Antibody changes at the surface of a DUF4440 protein

The target is a DUF4440 domain-containing protein from Alphaproteobacteria: MDHSIEDIIRALENRRIAALVSADLAVLDSLLADDLVHVHGTGKIDDKEEYLRGVAGKYKFHAIQRGDLNIRVFGDLAIVTGRLSQTVSLQGNDRLIDVDAIVTQTWIRDKDDWKQNTCHTGAIST

The starting antibody Fv, with heavy (HC) and light (LC) chains each numbered sequentially: VH: QVQLVQSGAEVKKPGASVKVSCKAFGYTSDRDTVHWVRQAPGQGLEWVGWIFPKLDITNYAQKFQGRVTMTRDTSISTAYMELSRLRSDDTAVYYCARQIVKPPPQVIWGQGTMVTVSS VL: DIQMTQSPSSVSASVGDRVTIACRASESVLSFLNWYQQRPGKAPQLLIYAASTLMSGVPSRFSGSGSGTDFTLTINSLQPEDFATYYCQQYPGLTTTFGGGTKLEIK

This is the structural model for those sequences.
Amino acid sequence: MDHSIEDIIRALENRRIAALVSADLAVLDSLLADDLVHVHGTGKIDDKEEYLRGVAGKYKFHAIQRGDLNIRVFGDLAIVTGRLSQTVSLQGNDRLIDVDAIVTQTWIRDKDDWKQNTCHTGAIST
Amino acid sequence: QVQLVQSGAEVKKPGASVKVSCKAFGYTSDRDTVHWVRQAPGQGLEWVGWIFPKLDITNYAQKFQGRVTMTRDTSISTAYMELSRLRSDDTAVYYCARQIVKPPPQVIWGQGTMVTVSS
Amino acid sequence: DIQMTQSPSSVSASVGDRVTIACRASESVLSFLNWYQQRPGKAPQLLIYAASTLMSGVPSRFSGSGSGTDFTLTINSLQPEDFATYYCQQYPGLTTTFGGGTKLEIK
Repeated sequence: MDHSIEDIIRALENRRIAALVSADLAVLDSLLADDLVHVHGTGKIDDKEEYLRGVAGKYKFHAIQRGDLNIRVFGDLAIVTGRLSQTVSLQGNDRLIDVDAIVTQTWIRDKDDWKQNTCHTGAIST
Repeated sequence: QVQLVQSGAEVKKPGASVKVSCKAFGYTSDRDTVHWVRQAPGQGLEWVGWIFPKLDITNYAQKFQGRVTMTRDTSISTAYMELSRLRSDDTAVYYCARQIVKPPPQVIWGQGTMVTVSS
Repeated sequence: DIQMTQSPSSVSASVGDRVTIACRASESVLSFLNWYQQRPGKAPQLLIYAASTLMSGVPSRFSGSGSGTDFTLTINSLQPEDFATYYCQQYPGLTTTFGGGTKLEIK
């Protein structure tokens, strides 16, 4: 059972990063919990609406790659920790910003659906 | 089963505006992105824009910026596209298309609305 | 907006032939590319998504390939129902764009 849930969470995380790169708001909305807390590498904290509006108008994600994901399942909670490397730019500025981070996320199951309700980006210095 | 029903054909004069509606029956969600796509007679498909109804976020093709407005009324599961300052080259069939979020991937199209602009 | 260049604009072929249609994006769209089939007088139908994944019910004689900027739709052993117009569409991002279309006609 944990094997199956772990595979589901990996697939959802892959779908989430694809939606970020494609700026697919509908898919992102479906993957994120309404009580989302997203902590950016800068320390800025977004709720779900702020985050979705940011994807729509502030950030362009050019590439996102995840390293190996450590997934721990506790009933209706999954905790995901792993490396993230991404290239992003900000609207009105075509300078590319490379981000290297360790990201911790929580996914909460509601009925048969898992949704991400926390994403904490720990930027790697140097 | 999901169906999209669009408003009827319109004949307009240059300089007028047209508002096309797209009502969803069956499955309804303000989380599905609604696209508008037009096709002039004998021509290819041209994307006009999309609306994300839940947050009222819109994006329009550059060609239509300033002339198109996309809105919605989620209480009646209806999306709208209004195109202003019509000209003869706006004559086309206008389709709405709903991208269904829940897997498996689906795109549901309305029947199309013919808009004819002639003087 | 990303430009999508589709070639050829038309092709004449016989039942049983193999046809290849190309689509080129002005910048990388990764694998976020759809193929649509449109029969005369009908709305388009999604055939392939994510460059290579066939929609349910689409015959295996259809295939898609490519990534980045260059994509291909291939139809092996054409059937009478395959004579239609085909469009590529980049679907990622805040905007989306269709190719100009390829009309596949019976020879």

All structures and binding effects here come from computation rather than measurement.

Problem: Does HC L55F with LC L94I sacrifice binding strength?

Solution: Yes, much of the predicted strength is sacrificed. HC L55, in CDR-H2, lies against target E49 and L52, its backbone hydrogen-bonding to R53. LC L94, in CDR-L3, touches target A23 and A56. The mutant has no reliable modelled placement, and neither change can be blamed alone. The start remains the best design so far.

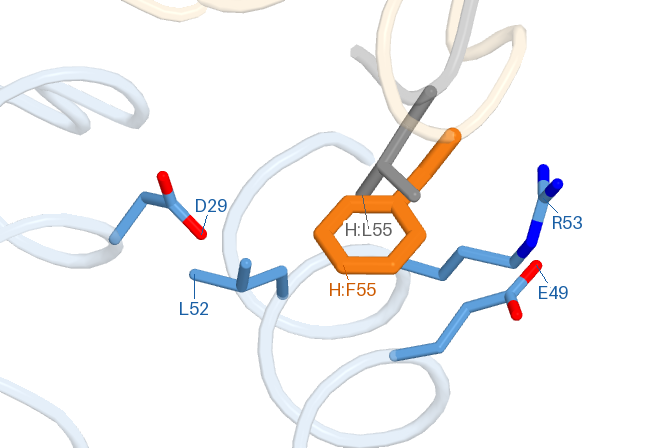
HC L55F, old side chain gray and new orange, with target D29, E49, L52 and R53 in blue. These views use one predicted model apiece and draw its polar contacts as dashes; a bond that most other predictions lack is treated as absent in the text.

Problem: Is HC L55Q harmful or helpful to the complex?

Solution: Very harmful, by prediction. Glutamine puts a polar amide where leucine meets a target helix, and no clear binding arrangement emerges. The surface around target L52 probably needs a nonpolar partner.

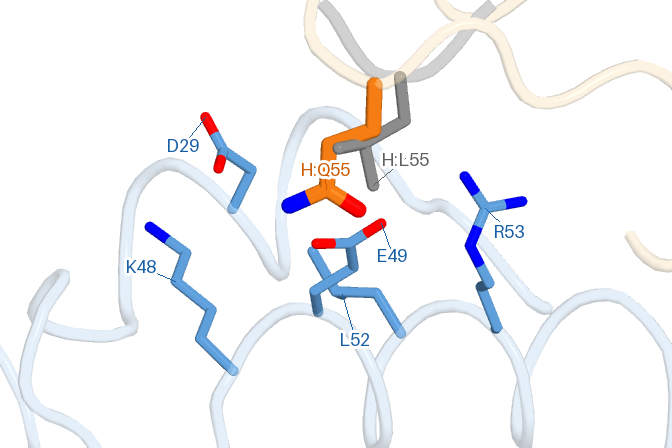
HC L55Q with target D29, K48, E49, L52 and R53.

Problem: Would HC T33I hurt the binder's grip?

Solution: Yes, it is expected to weaken binding greatly. HC T33, in CDR-H1, only grazes target A26. Isoleucine adds bulk and removes a hydroxyl, and the complex becomes uncertain. So faint a contact does not explain the loss.

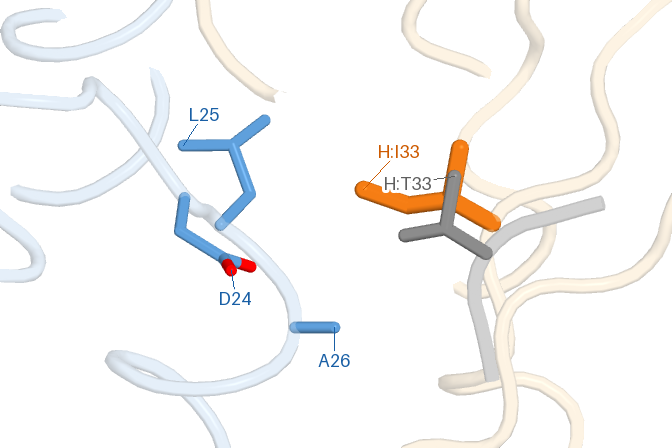
HC T33I with target D24, L25 and A26.

Problem: What is your verdict on HC T33V with HC L55K: a help, a hindrance, or neither?

Solution: A large predicted hindrance. Valine removes the hydroxyl near target A26, while lysine brings charge to leucine's contact with target L52. Pairing with target E49 might seem possible, but no dependable structure supports it.

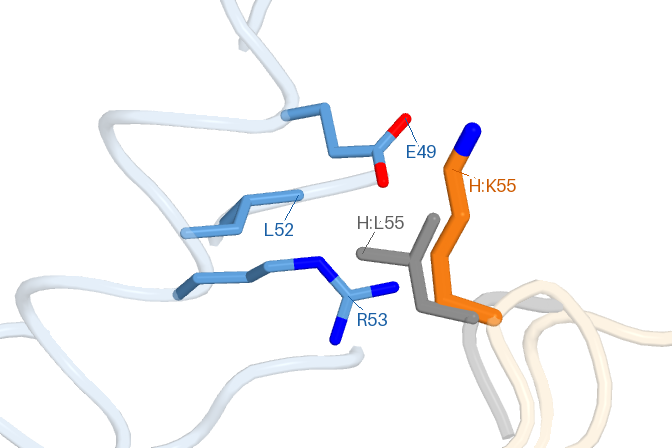
HC L55K, laid onto the earlier design's pose, with target E49, L52 and R53.

Problem: Is HC L55I with LC L94N deleterious to binding?

Solution: Yes, severely so in the prediction. Isoleucine stays nonpolar beside target L52 but branches nearer the backbone, and asparagine offers a polar group to target A23 and A56. Either could spoil the fit, and the new contacts are unresolved.

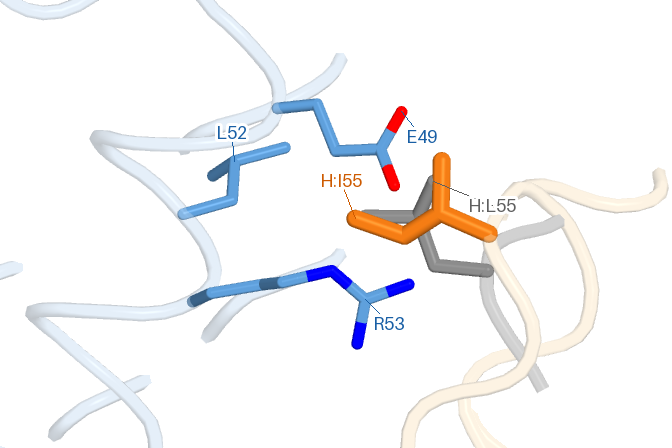
HC L55I with target E49, L52 and R53.

Problem: Up, down, or flat: binding after LC L94F?

Solution: Down, as computed. An aromatic ring replaces the leucine resting on target A23 and A56, and the binder's position becomes doubtful. Both side chains are hydrophobic, so size or shape is the likelier difficulty.

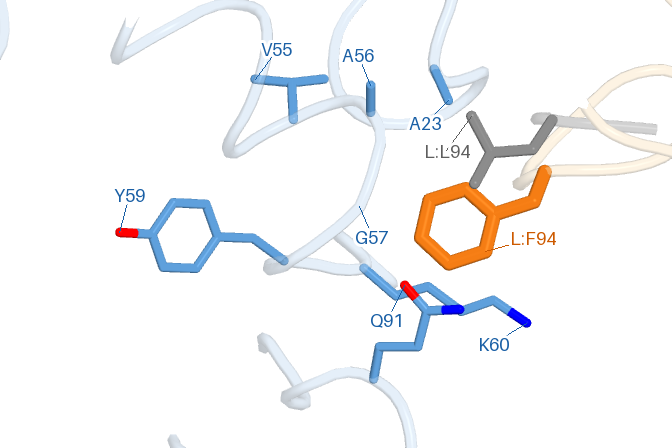
LC L94F with target A23, V55, A56, Y59 and K60.

Problem: Does HC I57W sacrifice binding strength?

Solution: Yes, predicted strength falls sharply. HC I57, in CDR-H2, nestles against target L25 and A56. Tryptophan may be too large for that space, though there is no trustworthy complex to inspect.

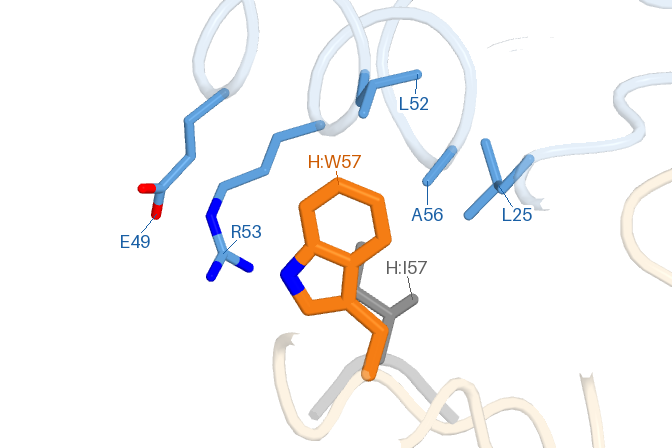
HC I57W, laid onto the earlier design's pose, with target L25, E49, L52, R53 and A56.

Problem: Is HC I57F with HC V101Y harmful or helpful?

Solution: Very harmful to modelled binding. Rings replace both the isoleucine on target L25 and A56 and the CDR-H3 valine, which touches target A26 and bonds through its backbone to R15. Crowding at either site could explain why no convincing arrangement appears.

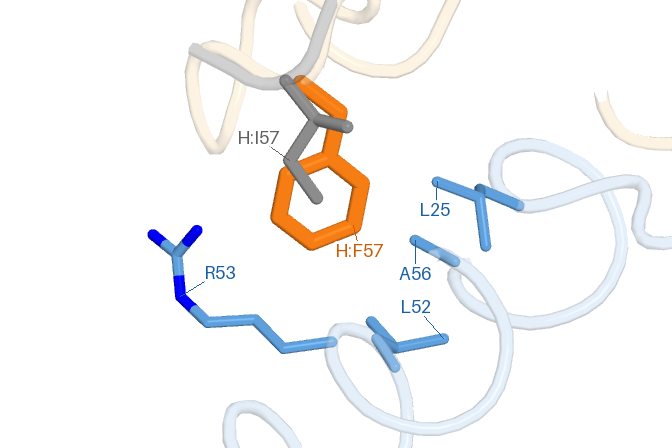
HC I57F, laid onto the earlier design's pose, with target L25, L52, R53 and A56.

Problem: Would HC Q99R hurt the binder's grip?

Solution: No, it is predicted to improve it greatly. This CDR-H3 glutamine only brushes target D24, whereas the longer, positively charged arginine forms a salt bridge with it. LC P92 also settles against D24. Reach and complementary charge probably account for the gain, and this mutant becomes the best design so far.

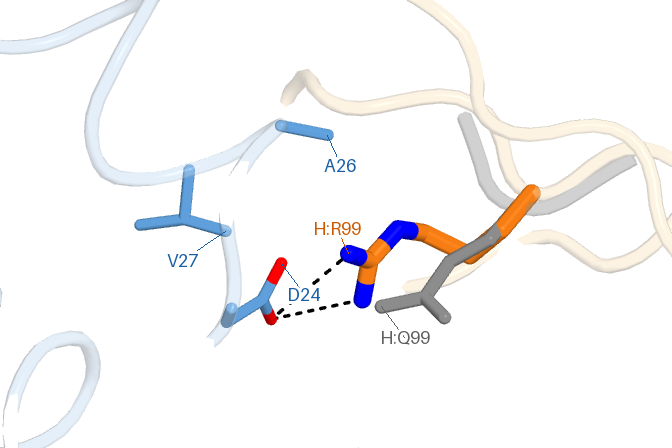
HC Q99R with target D24, A26 and V27.

Problem: Your verdict on HC P104I with LC P92L: a help, a hindrance, or neither?

Solution: A help, by prediction. In CDR-L3, proline's contact with target D24 gives way to leucine's with V21, a plausible hydrophobic match. HC position 104, in CDR-H3, makes no lasting target contact before or after. Elsewhere, HC K102 meets target S30 and hydrogen-bonds to its backbone, while approaching the like charge of K115. HC R31 leaves that charge, and HC K54 loses its salt bridge to target D29. The credit cannot be divided, and both changes carry forward.

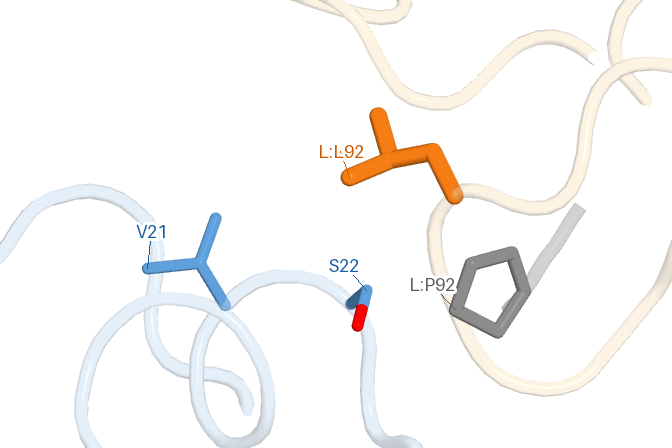
LC P92L, the old binder laid onto the new pose, with target V21 and S22.

Problem: Is HC F52Y with HC L55D deleterious to binding?

Solution: Yes, it is computed to be highly deleterious. HC F52, in CDR-H2, covers target L25, A26 and D29, and tyrosine adds a hydroxyl there. Aspartate replaces leucine's nonpolar surface with a negative charge near target E49. Repulsion is plausible, but the mutant cannot be placed reliably.

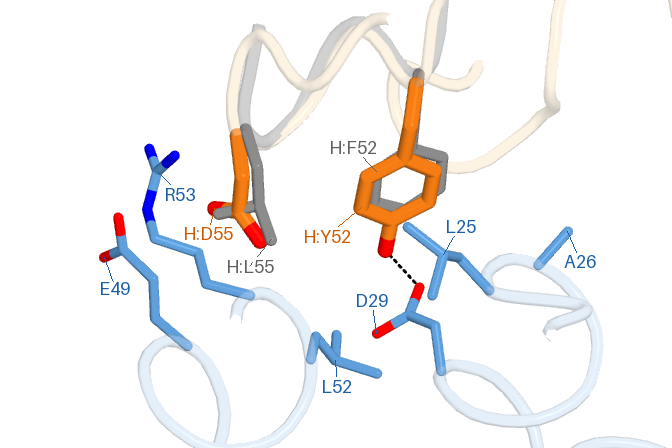
HC F52Y and HC L55D with target L25, A26, D29, E49, L52 and R53.

Problem: Up, down, or flat: binding after LC F32L with LC G93Y?

Solution: Down, in the model. LC F32, in CDR-L1, spans target A18, V21 and S22, while leucine reaches only S22. Tyrosine gives up glycine's backbone bond with target S22, instead touching A23 and K60 and bonding to the Y59 backbone. LC L92 also loses target V21. The new contacts apparently fail to repay the old.

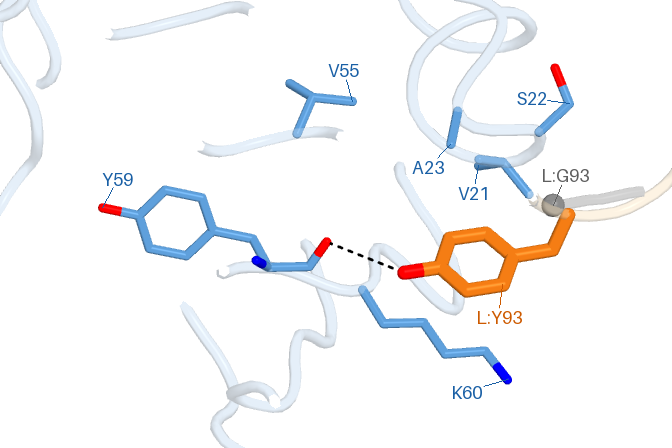
LC G93Y with target V21, S22, A23, V55, Y59 and K60.

Problem: Does HC R31Y with HC K102S sacrifice binding strength?

Solution: Yes, predicted strength is sacrificed. In the best design so far, HC R31 in CDR-H1 forms salt bridges with target D29 and D34, as HC K102 in CDR-H3 does with D113. Tyrosine holds no steady contact, and serine offers only a backbone bond to target R15. HC K54 regains target D29, but the lost charge pairs probably matter more.

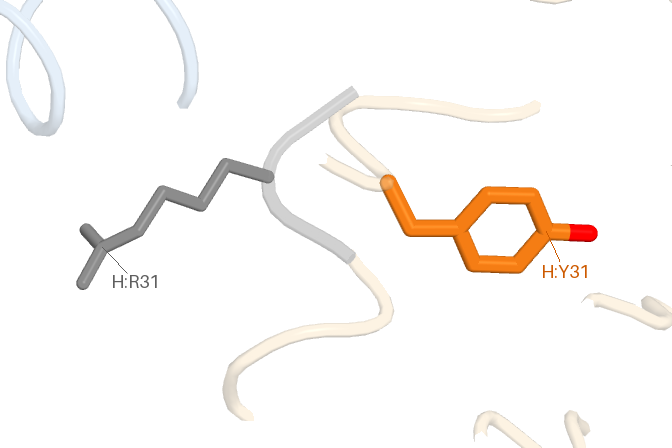
HC R31Y, the old binder laid onto the new pose, with no target residue near enough to draw.

Problem: Is HC K102L with LC F32I harmful or helpful?

Solution: Very harmful, as modelled. Leucine still touches target S30 but cannot keep lysine's hydrogen bond there or its bridge to D113. Isoleucine merely skims target S22, where the ring covered a stretch of helix. HC R31 also shifts toward target S30 and loses D34. Polar and nonpolar losses may both contribute.

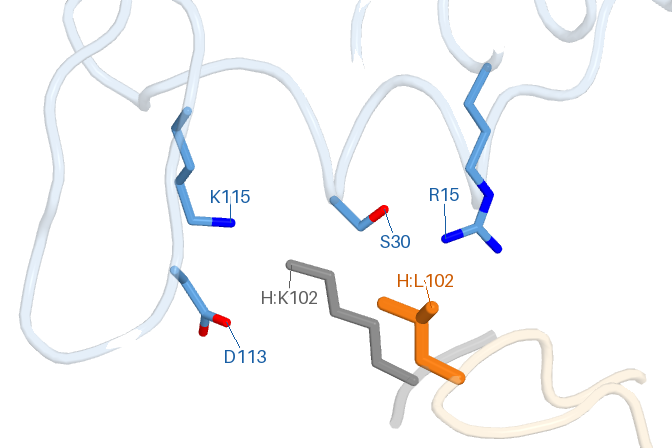
HC K102L with target R15, S30, D113 and K115.

Problem: Would HC P105I with LC L92S hurt the binder's grip?

Solution: No, the predicted grip improves. In CDR-H3, isoleucine grazes target R15, where proline had no lasting contact, and HC V101 regains its backbone bond to R15. LC S92 trades leucine's contact with target V21 for a backbone bond to K60, while LC G93 loses its bond with target S22. Small loop adjustments may be responsible, though neither change is tested alone. Both carry forward.

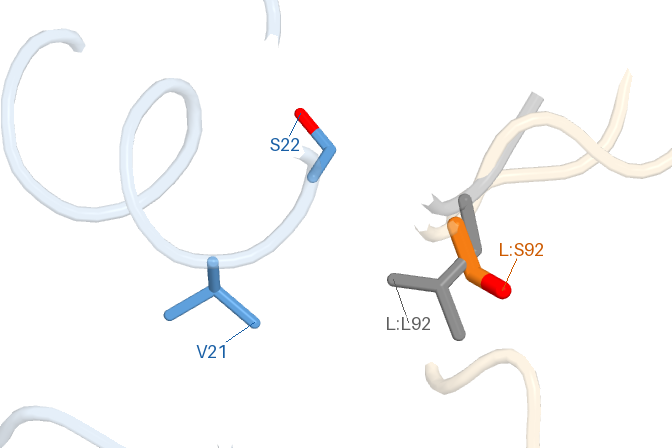
LC L92S with target V21 and S22.

Problem: And your verdict on HC T33I with LC T95S: a help, a hindrance, or neither?

Solution: Neither, really, by prediction. HC I33 rests on target A26, which threonine only grazed, but HC F52 loses that contact. LC position 95, in CDR-L3, has no steady contact either way. HC T33I alone is very costly in the starting design, so its effect seems to depend on context. These changes are not kept.

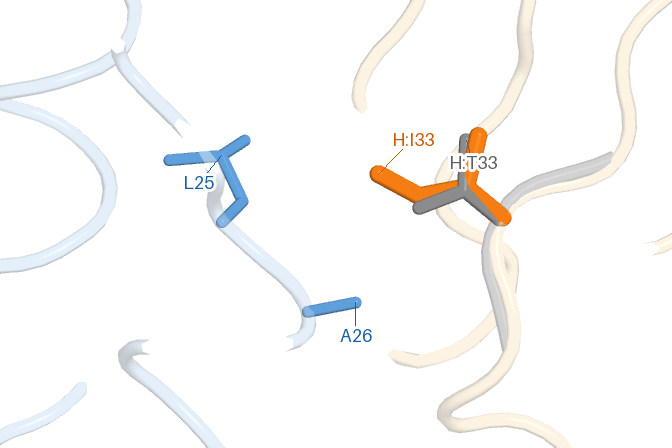
HC T33I with target L25 and A26.

The best design overall, predicted to bind far better than the start, carries HC Q99R, HC P104I, HC P105I and LC P92S: VH: QVQLVQSGAEVKKPGASVKVSCKAFGYTSDRDTVHWVRQAPGQGLEWVGWIFPKLDITNYAQKFQGRVTMTRDTSISTAYMELSRLRSDDTAVYYCARRIVKPIIQVIWGQGTMVTVSS VL: DIQMTQSPSSVSASVGDRVTIACRASESVLSFLNWYQQRPGKAPQLLIYAASTLMSGVPSRFSGSGSGTDFTLTINSLQPEDFATYYCQQYSGLTTTFGGGTKLEIK

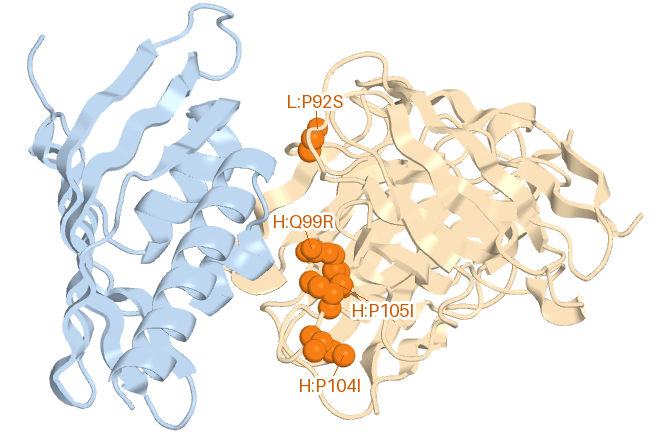
The final complex, target pale blue and binder pale orange, with side chains that differ from the start as orange spheres.

What does this target want from a binder? The predictions favor long, positive side chains facing its aspartates: HC R99 at D24, the clearest single gain, HC R31 at D29 and D34, and HC K102 at D113. They also favor a closely fitted nonpolar surface, with aromatic HC W50 and F52 on target L25, aromatic LC F32 across A18, V21 and S22, and aliphatic HC L55, HC I57 and LC L94 around L52 and A56. HC V101 and LC S92 add backbone bonds to target R15 and K60.

The predictions disfavor glutamine at HC 55 and large rings at HC 57 or LC 94. Every mutant that replaces HC L55, HC R31, HC K102 or LC F32 also fares worse, though most of that evidence comes from paired changes.